The target is HsaB, the reductase subunit of a flavin-dependent monooxygenase from Actinomycetes.

Target sequence: MIIDAGLDGRALREAFGQFPSGVVAVCAEVAGERIGIAASSFVPLSLDPPLVAVCIQNTSTTWPRLRRSPRIGISVLGEGHDQAVLSLAAKTGDRFAGLLTRTNDGGALFIDGAGLALDTSVQQEVPAGDHRIVVMGVREIHTQVGVAPIVFHRSSLRRLHQEPA

Starting nanobody, numbered sequentially: QLQLVETGGGLVKPGGSLRLSCVVSGFSVSDAIMAWVRQAPGKELEWVSSINGGLGKTYYEDSVKGRFTISTDNAKNTLYLQMSSLKPEDTAVYYCARFGGPLSFDDFEHWGQGTQVTVSS

Computed backbone of the complex, before any changes:
């Protein structure tokens, strides 16, 4: 069945949700305050130079605060981080309540237990409709083996299916 | 046609109870993370509670934990918020919401009229 919903935002959001994605936390500590957002638009971009990208809404009130940090931490969230995704996505309250975090000397903040943590710095911001594509240079990488990812799909957070051993 | 219709609000004394309902049309509550959000007069929208059928989990803002219970009736496609031990601080318009995804377009999207809860001694 072909749905002629037009190109309104609610219909587009429903349609875009058919694409499954991981979730990252994009975080820094600035002047003693932990600042972060969750994003499903993470892209490994380049190996040489090592680059990643995240798409951020032009209306984000959090991004201008994050952008003040010389370094920004990106944590690829695991299936045990469902609360972290929801807390970081909330517009009010303490976004980091109940979360264990670490901050490095450059201000990059990481969510404990993530399968991949990237210490980054912003290289470029490219306007793209109602978002900007933020291109970041990767400075350091830490991986943790055995962390199953959390998946965003069809307006929900899900686990990958576990294959029998 | 996507609809969220909230009901069940009212005036209640401190310590009282209410059950809010949200009848959903156009998508299944079991296929999405659903939430209750609230807005007190002159204040920003505040997340209250979420339910994720996919992970079998419920989530609560600290100030309501132990007092509020979120649930769904999938056969009626309805989201509930059972509120007990109500406090004056719980006074707000309560909205049913759907998780929009991280950094998509809205984190918790609401488009119903909401239902007023007033807790007054």
């Amino acid at each position: 069945m072909i749905i002629d919903a037009g190109l309104d935002g609610r219909a587009l959001r429903e349609a875009f949700g058919q694409f499954p994605s991981g979730v990252v936390a994009v975080c820094a500590e600035v002047a003693g305050e932990r600042i972060g957002i969750a994003a499903s638009s993470f892209v490994p971009l380049s190996l040489d130079p090592p680059l990643v990208a995240v798409c951020i809404q032009n209306t984000s009130t959090t991004w201008p605060r994050l952008r003040r940090s010389p370094r920004i931490g990106i944590s690829v969230l695991g299936e045990g981080h469902d609360q972290a995704v929801l807390s970081l996505a909330a517009k009010t309250g303490d976004r980091f309540a109940g979360l264990l975090t670490r901050t490095n000397d450059g201000g990059a903040l990481f969510i404990d237990g993530a399968g991949l943590a990237l210490d980054t710095s912003v290289q470029q911001e490219v306007p793209a409709g109602d978002h900007r594509i933020v291109v970041m240079g990767v400075r350091e990488i830490h991986t943790q083996v055995g962390v199953a990812p959390i998946v965003f799909h069809r307006s929900s957070l899900r686990r990958l299916h576990q294959e029998p051993a | 046609q996507l609809q969220l219709v909230e009901t069940g609000g009212g005036l209640v004394k401190p310590g009282g109870s209410l059950r809010l309902s949200c009848v959903v049309s156009g998508f299944s509550v079991s296929d999405a993370i659903m939430a209750w959000v609230r807005q007190a007069p002159g204040k920003e929208l505040e997340w209250v509670s979420s339910i994720n059928g996919g992970l079998g989990k419920t989530y609560y803002e600290d100030s309501v934990k132990g007092r509020f219970t979120i649930s769904t009736d999938n056969a009626k496609n309805t989201l509930y918020l059972q509120m007990s031990s109500l406090k004056p601080e719980d006074t707000a318009v309560y909205y049913c919401a759907r998780f929009g995804g991280p950094l998509s377009f809205d984190d918790f999207e609401h488009w119903g009229q909401g239902t007023q809860v007033t807790v007054s001694s």

All structures and binding outcomes here come from computation, not experiment.

## Step 1: Positions 57 and 103

What happens when the binder takes K57H and L103Y?

Prediction: The pair is expected to hurt, so the starting design remains the current lead. Binder Lys57 forms a salt bridge with target Asp82, and Leu103 rests against target Ile37 and Ala39. The variant cannot be placed reliably, so losing these contacts is only a possible cause.

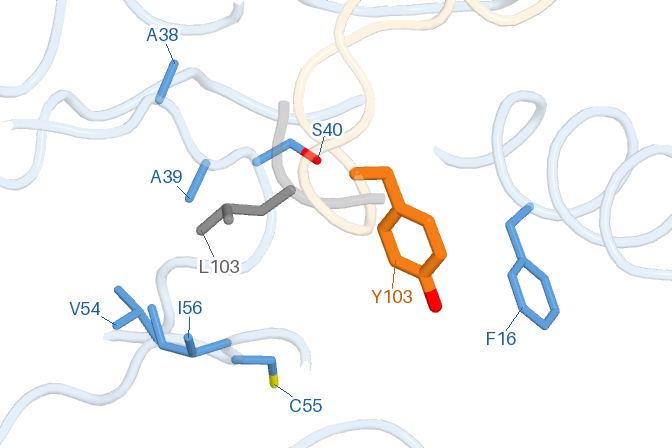
L103Y near target Ala38, Ala39 and Ser40, with the old side chain gray, the new one orange and target residues blue. Here and below, any dashes link polar atoms that lie close in one sampled model; the discussion ignores those that don't recur across predictions.

## Step 2: Positions 105 and 109

How does the binder fare with F105Q and E109Y?

Prediction: Computed binding is about the same, and neither edit is kept. Gln105 trades phenylalanine's contacts with target Arg13, Phe16 and His131 for Ile37. Tyr109 lies against target Arg13 but gives up salt bridges to it and Arg10. A new bridge from binder Asp31 to target Arg154 may partly compensate.

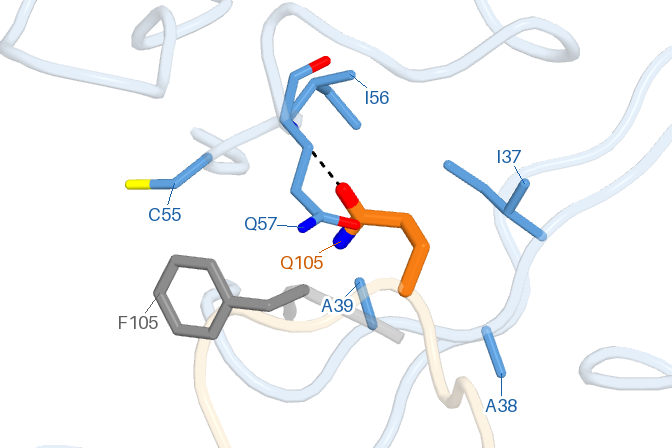
F105Q near target Ile37 and Gln57, with the old binder overlaid on the new pose.

## Step 3: Positions 31 and 102

What follows from D31E and P102F?

Prediction: This is a better predicted binder and becomes the current lead. Position 31 stays peripheral. Pro102 sat among target Val23, Ala38, Ala39, Ser40 and Phe152, whereas Phe102 meets the rings of Phe16 and His131. Binder Leu103 now makes backbone hydrogen bonds with target Ser40 and Ser41. This CDR3 rearrangement plausibly outweighs binder Ile33's lost bond to target Ser155, though neither edit is tested alone.

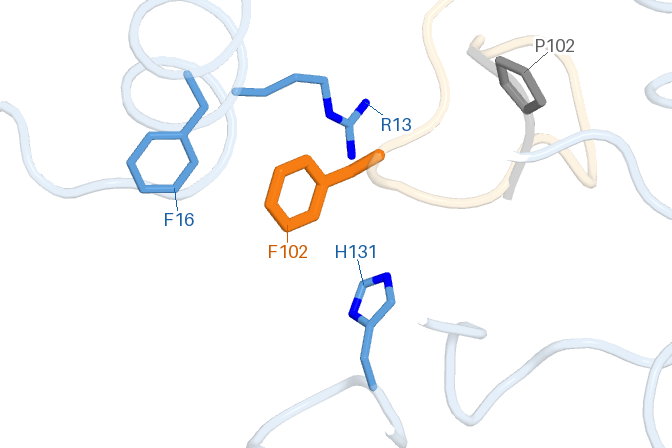
P102F beside target Arg13, Phe16 and His131, with the old binder overlaid on the new pose.

## Step 4: Positions 102 and 104

Do F102M and S104Y change the picture?

Prediction: The calculation disfavors them, and both are dropped. Met102 keeps target Phe16 but loses His131. Tyr104 hydrogen-bonds to target Asp130, abandoning serine's contact with Ile56 and its bond to the Gln57 backbone. Binder Asp106 also leaves target Ser60, suggesting a wider disturbance of the loop.

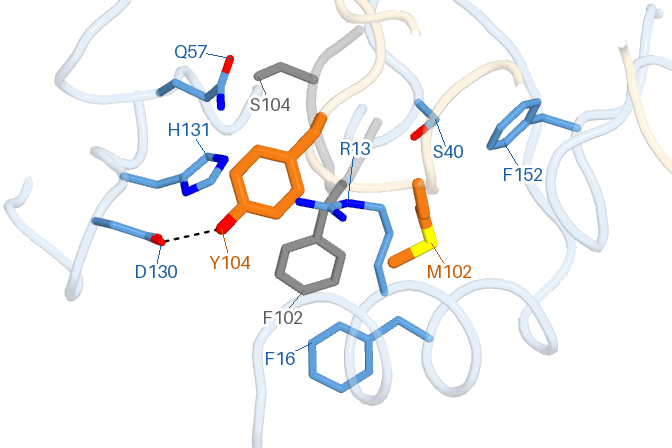
S104Y and F102M near target Phe16, Asp130 and His131, with the old binder overlaid on the new pose.

## Step 5: Positions 59 and 104

What about adding charges with Y59D and S104R?

Prediction: Binding is predicted to be greatly impaired, so the current lead stands. Binder Tyr59 hydrogen-bonds to target Asp82 and touches Gln83 and Leu86. Aspartate might repel Asp82, and arginine might crowd serine's niche, but there is no dependable structure to check either idea.

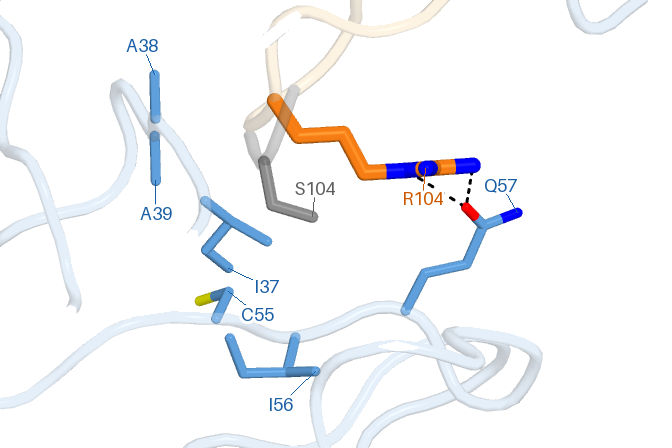
S104R near target Ile56 and Gln57.

## Step 6: Positions 59 and 103

Where do Y59T and L103K take the design?

Prediction: It is far inferior by the score and is set aside. The short Thr59 reaches only target Gln83, losing Asp82 and Leu86. Lys103 retains leucine's contacts, although a charge beside target Cys55 could be costly. Binder Asp107 also loses its backbone bond to target Ala89.

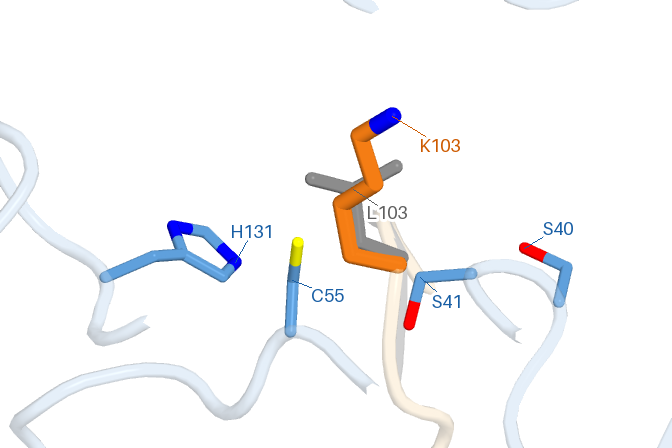
L103K among target Ser40, Ser41, Cys55 and His131.

## Step 7: Positions 100 and 106

How do G100L and D106E affect the interface?

Prediction: They are expected to help, and both join the current lead. Leu100 leans on target Arg13, where glycine had no stable partner. The longer Glu106 keeps the hydrogen bond to target Ser60 and also reaches Ile37 and Gln57. Added packing may outweigh losses that include binder Asp107's salt bridge to target Lys91.

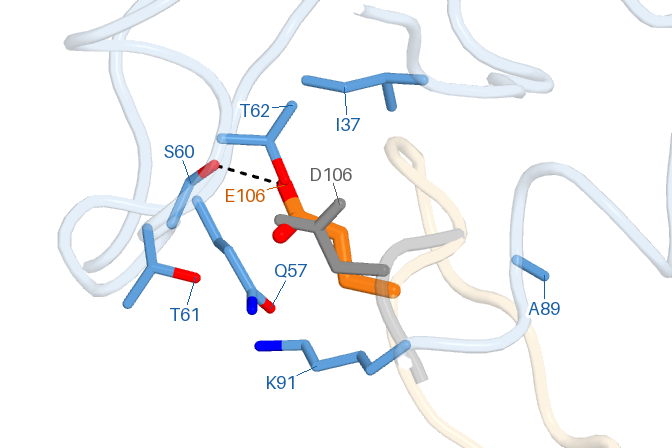
D106E near target Ile37, Gln57 and Ser60.

## Step 8: Positions 32 and 102

What is the effect of A32E with F102V?

Prediction: The result is a much poorer predicted binder and is discarded. Glu32 brings a negative charge close to target Glu14. Val102 keeps target Arg13 but loses Phe16 and His131, while binder Ser104 leaves target Ile56 and Gln57. Repulsion and lost aromatic packing may both contribute.

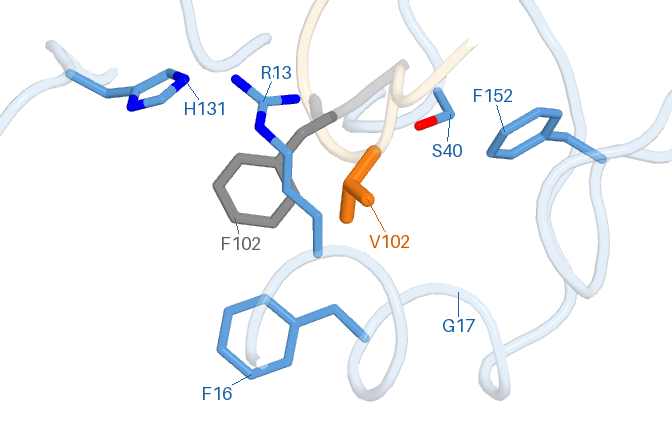
F102V beside target Arg13, Phe16 and His131.

## Step 9: Positions 33 and 107

How do I33N and D107M compare with the current lead?

Prediction: They are predicted to impair binding and are not kept. Binder Ile33 nestles against target Leu86, Ser156 and Leu157, while Asn33 only grazes the surface. A polar amide probably suits those leucines poorly. Position 107 makes little contact before or after.

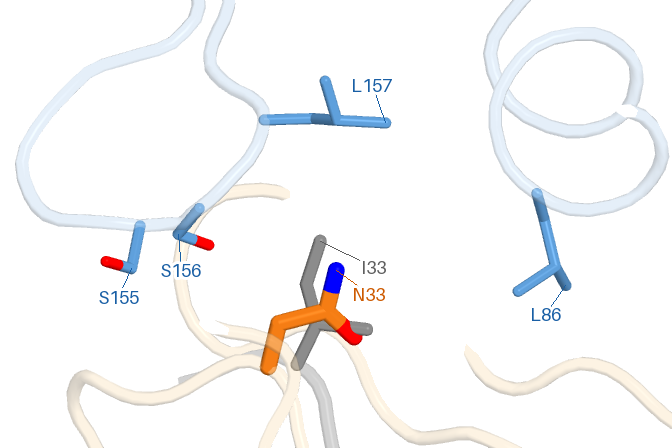
I33N near target Leu86, Ser156 and Leu157.

## Step 10: Positions 55 and 105

Do the hydrophobic swaps L55I and F105M matter?

Prediction: The calculation strongly disfavors them, leaving the current lead unchanged. Binder Leu55 contacts target Asp82, Leu157, Arg158 and Arg159, but Ile55 merely brushes Leu157. Binder Phe105 by now occupies Pro102's original site, and methionine keeps most of its contacts but misses target Val85. Shape seems to matter beyond hydrophobicity.

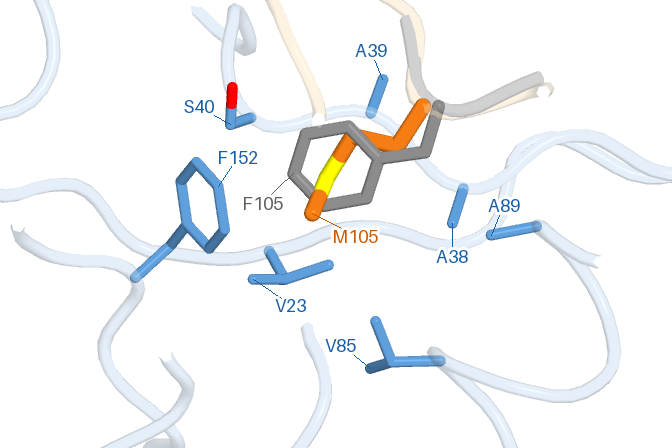
F105M among target Val23, Ala38, Val85 and Phe152.

## Step 11: Positions 33 and 55

What comes of I33Q and L55V?

Prediction: This pair is expected to hurt badly and is dropped. Of isoleucine's partners, Gln33 retains only target Leu86, and Val55 holds no lasting contact. Binder Asn52 and Lys57 lose their bonds to target Ser156 and Asp82, respectively, suggesting that CDR2 loosens.

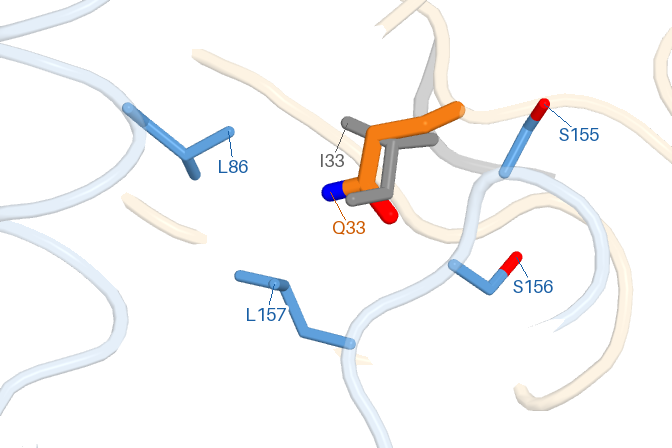
I33Q near target Leu86, Ser156 and Leu157.

## Step 12: Positions 32 and 107

What do A32P and D107G bring?

Prediction: The calculation favors them, giving a new current lead. Both positions previously made only glancing contact. Pro32 now touches target Ser155, and Gly107 makes a backbone hydrogen bond with target Ala89. Binder Ile33 regains its backbone bond to target Ser155. Proline's rigidity and glycine's freedom may help seat the loops.

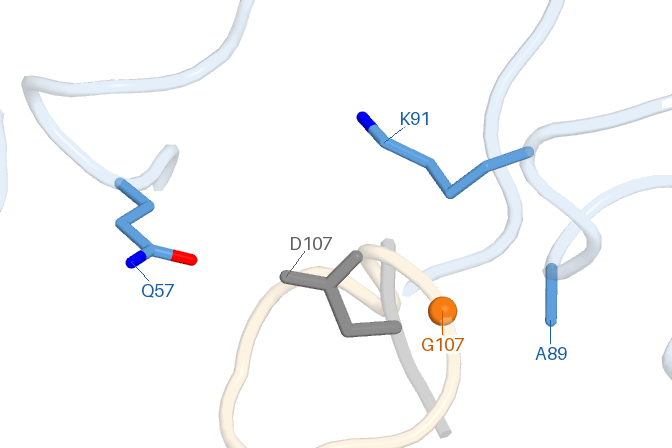
D107G near target Ala89 and Lys91.

## Step 13: Positions 100 and 101

How does the design respond to L100T and G101V?

Prediction: It is inferior by the score, so neither edit stays. Val101 gains packing against target Val23, Ala38 and Phe152, plus backbone bonding to Ser40. However, Thr100 loses leucine's hold on target Arg13 and Ser155, and binder Asn52 and Gly54 lose bonds to target Ser156. The losses apparently outweigh the gains.

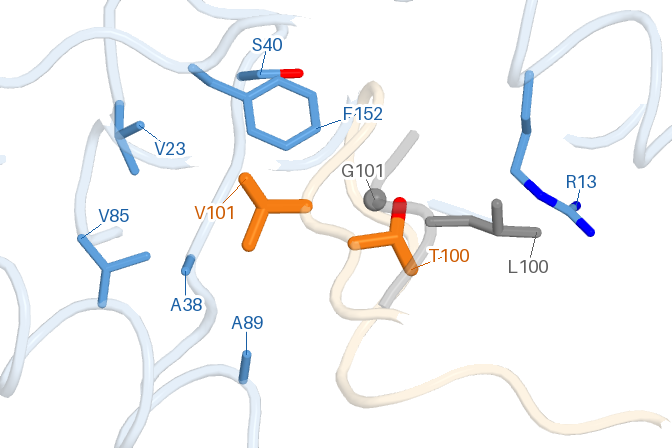
G101V and L100T near target Arg13, Val23, Ser40 and Phe152.

## Step 14: Positions 57 and 98

What if the binder carries K57Y and R98H?

Prediction: Modelled binding weakens, and the current lead holds. Tyr57 hydrogen-bonds to target Arg159 but cannot keep lysine's salt bridge to Asp82. His98 escapes arginine's repulsion from target Arg10 but forfeits the bridge to Glu14. Pairing with these acids seems the more valuable arrangement.

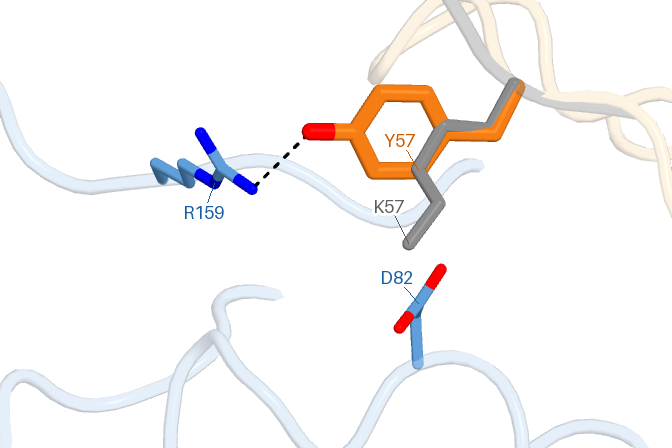
K57Y beside target Asp82 and Arg159.

## Step 15: Positions 31 and 107

What happens when E31D and G107D restore the starting aspartates?

Prediction: This is a poorer predicted binder and is not adopted. The shorter Asp31 touches target Arg154 without glutamate's salt bridge. Asp107 keeps the backbone bond to target Ala89 and adds contacts with Ala90 and Lys91. Meanwhile, binder Phe105 and Glu106 lose packing against target Ala89 and Ser60, respectively, so either edit could be responsible.

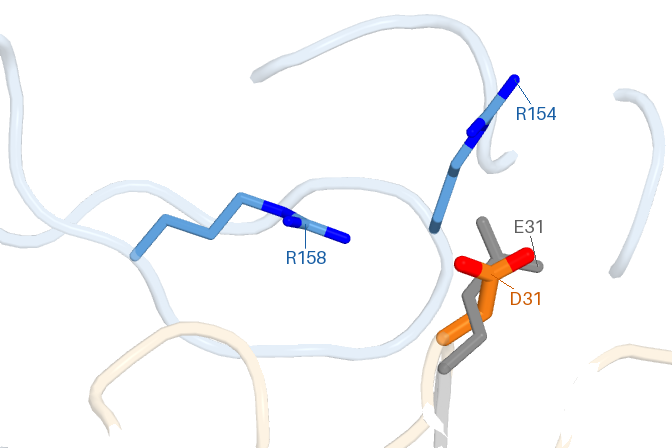
E31D near target Arg154 and Arg158.

## The resulting design

The best design comes from step 12 and is predicted to bind far better than the start. It carries D31E, A32P, G100L, P102F, D106E and D107G.

Final sequence: QLQLVETGGGLVKPGGSLRLSCVVSGFSVSEPIMAWVRQAPGKELEWVSSINGGLGKTYYEDSVKGRFTISTDNAKNTLYLQMSSLKPEDTAVYYCARFLGFLSFEGFEHWGQGTQVTVSS

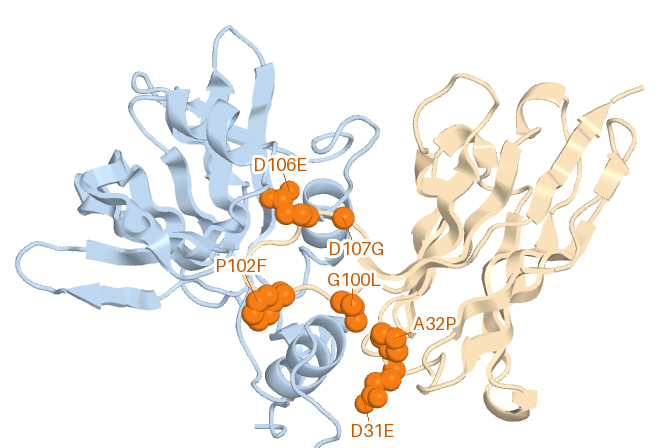
The final complex, with the target pale blue, the binder pale orange and side chains that differ from the start as orange spheres.

Because edits came in pairs, preferences at single positions are inferences. In the binder's CDR3, the predictions favor aromatic Phe102 against target Phe16 and His131, Phe105 in the hydrophobic site around target Val23 and Phe152, and Leu100 beside target Arg13. Uncharged Leu103, small Ser104 and Gly107 hydrogen-bond to the target's backbone, while Glu106 reaches target Ser60.

Elsewhere, the predictions favor Pro32, hydrophobic Ile33 and Leu55 near target residues 155–157, and Tyr59 spanning target Asp82 and Leu86. Binder Glu31, Lys57 and Arg98 supply opposite charges for target Arg154, Asp82 and Glu14, respectively.

They argue against polar residues at binder position 33, beta-branching at 55, short side chains at 59, losing the ring at 102, bulk at 104 and an acid at 32.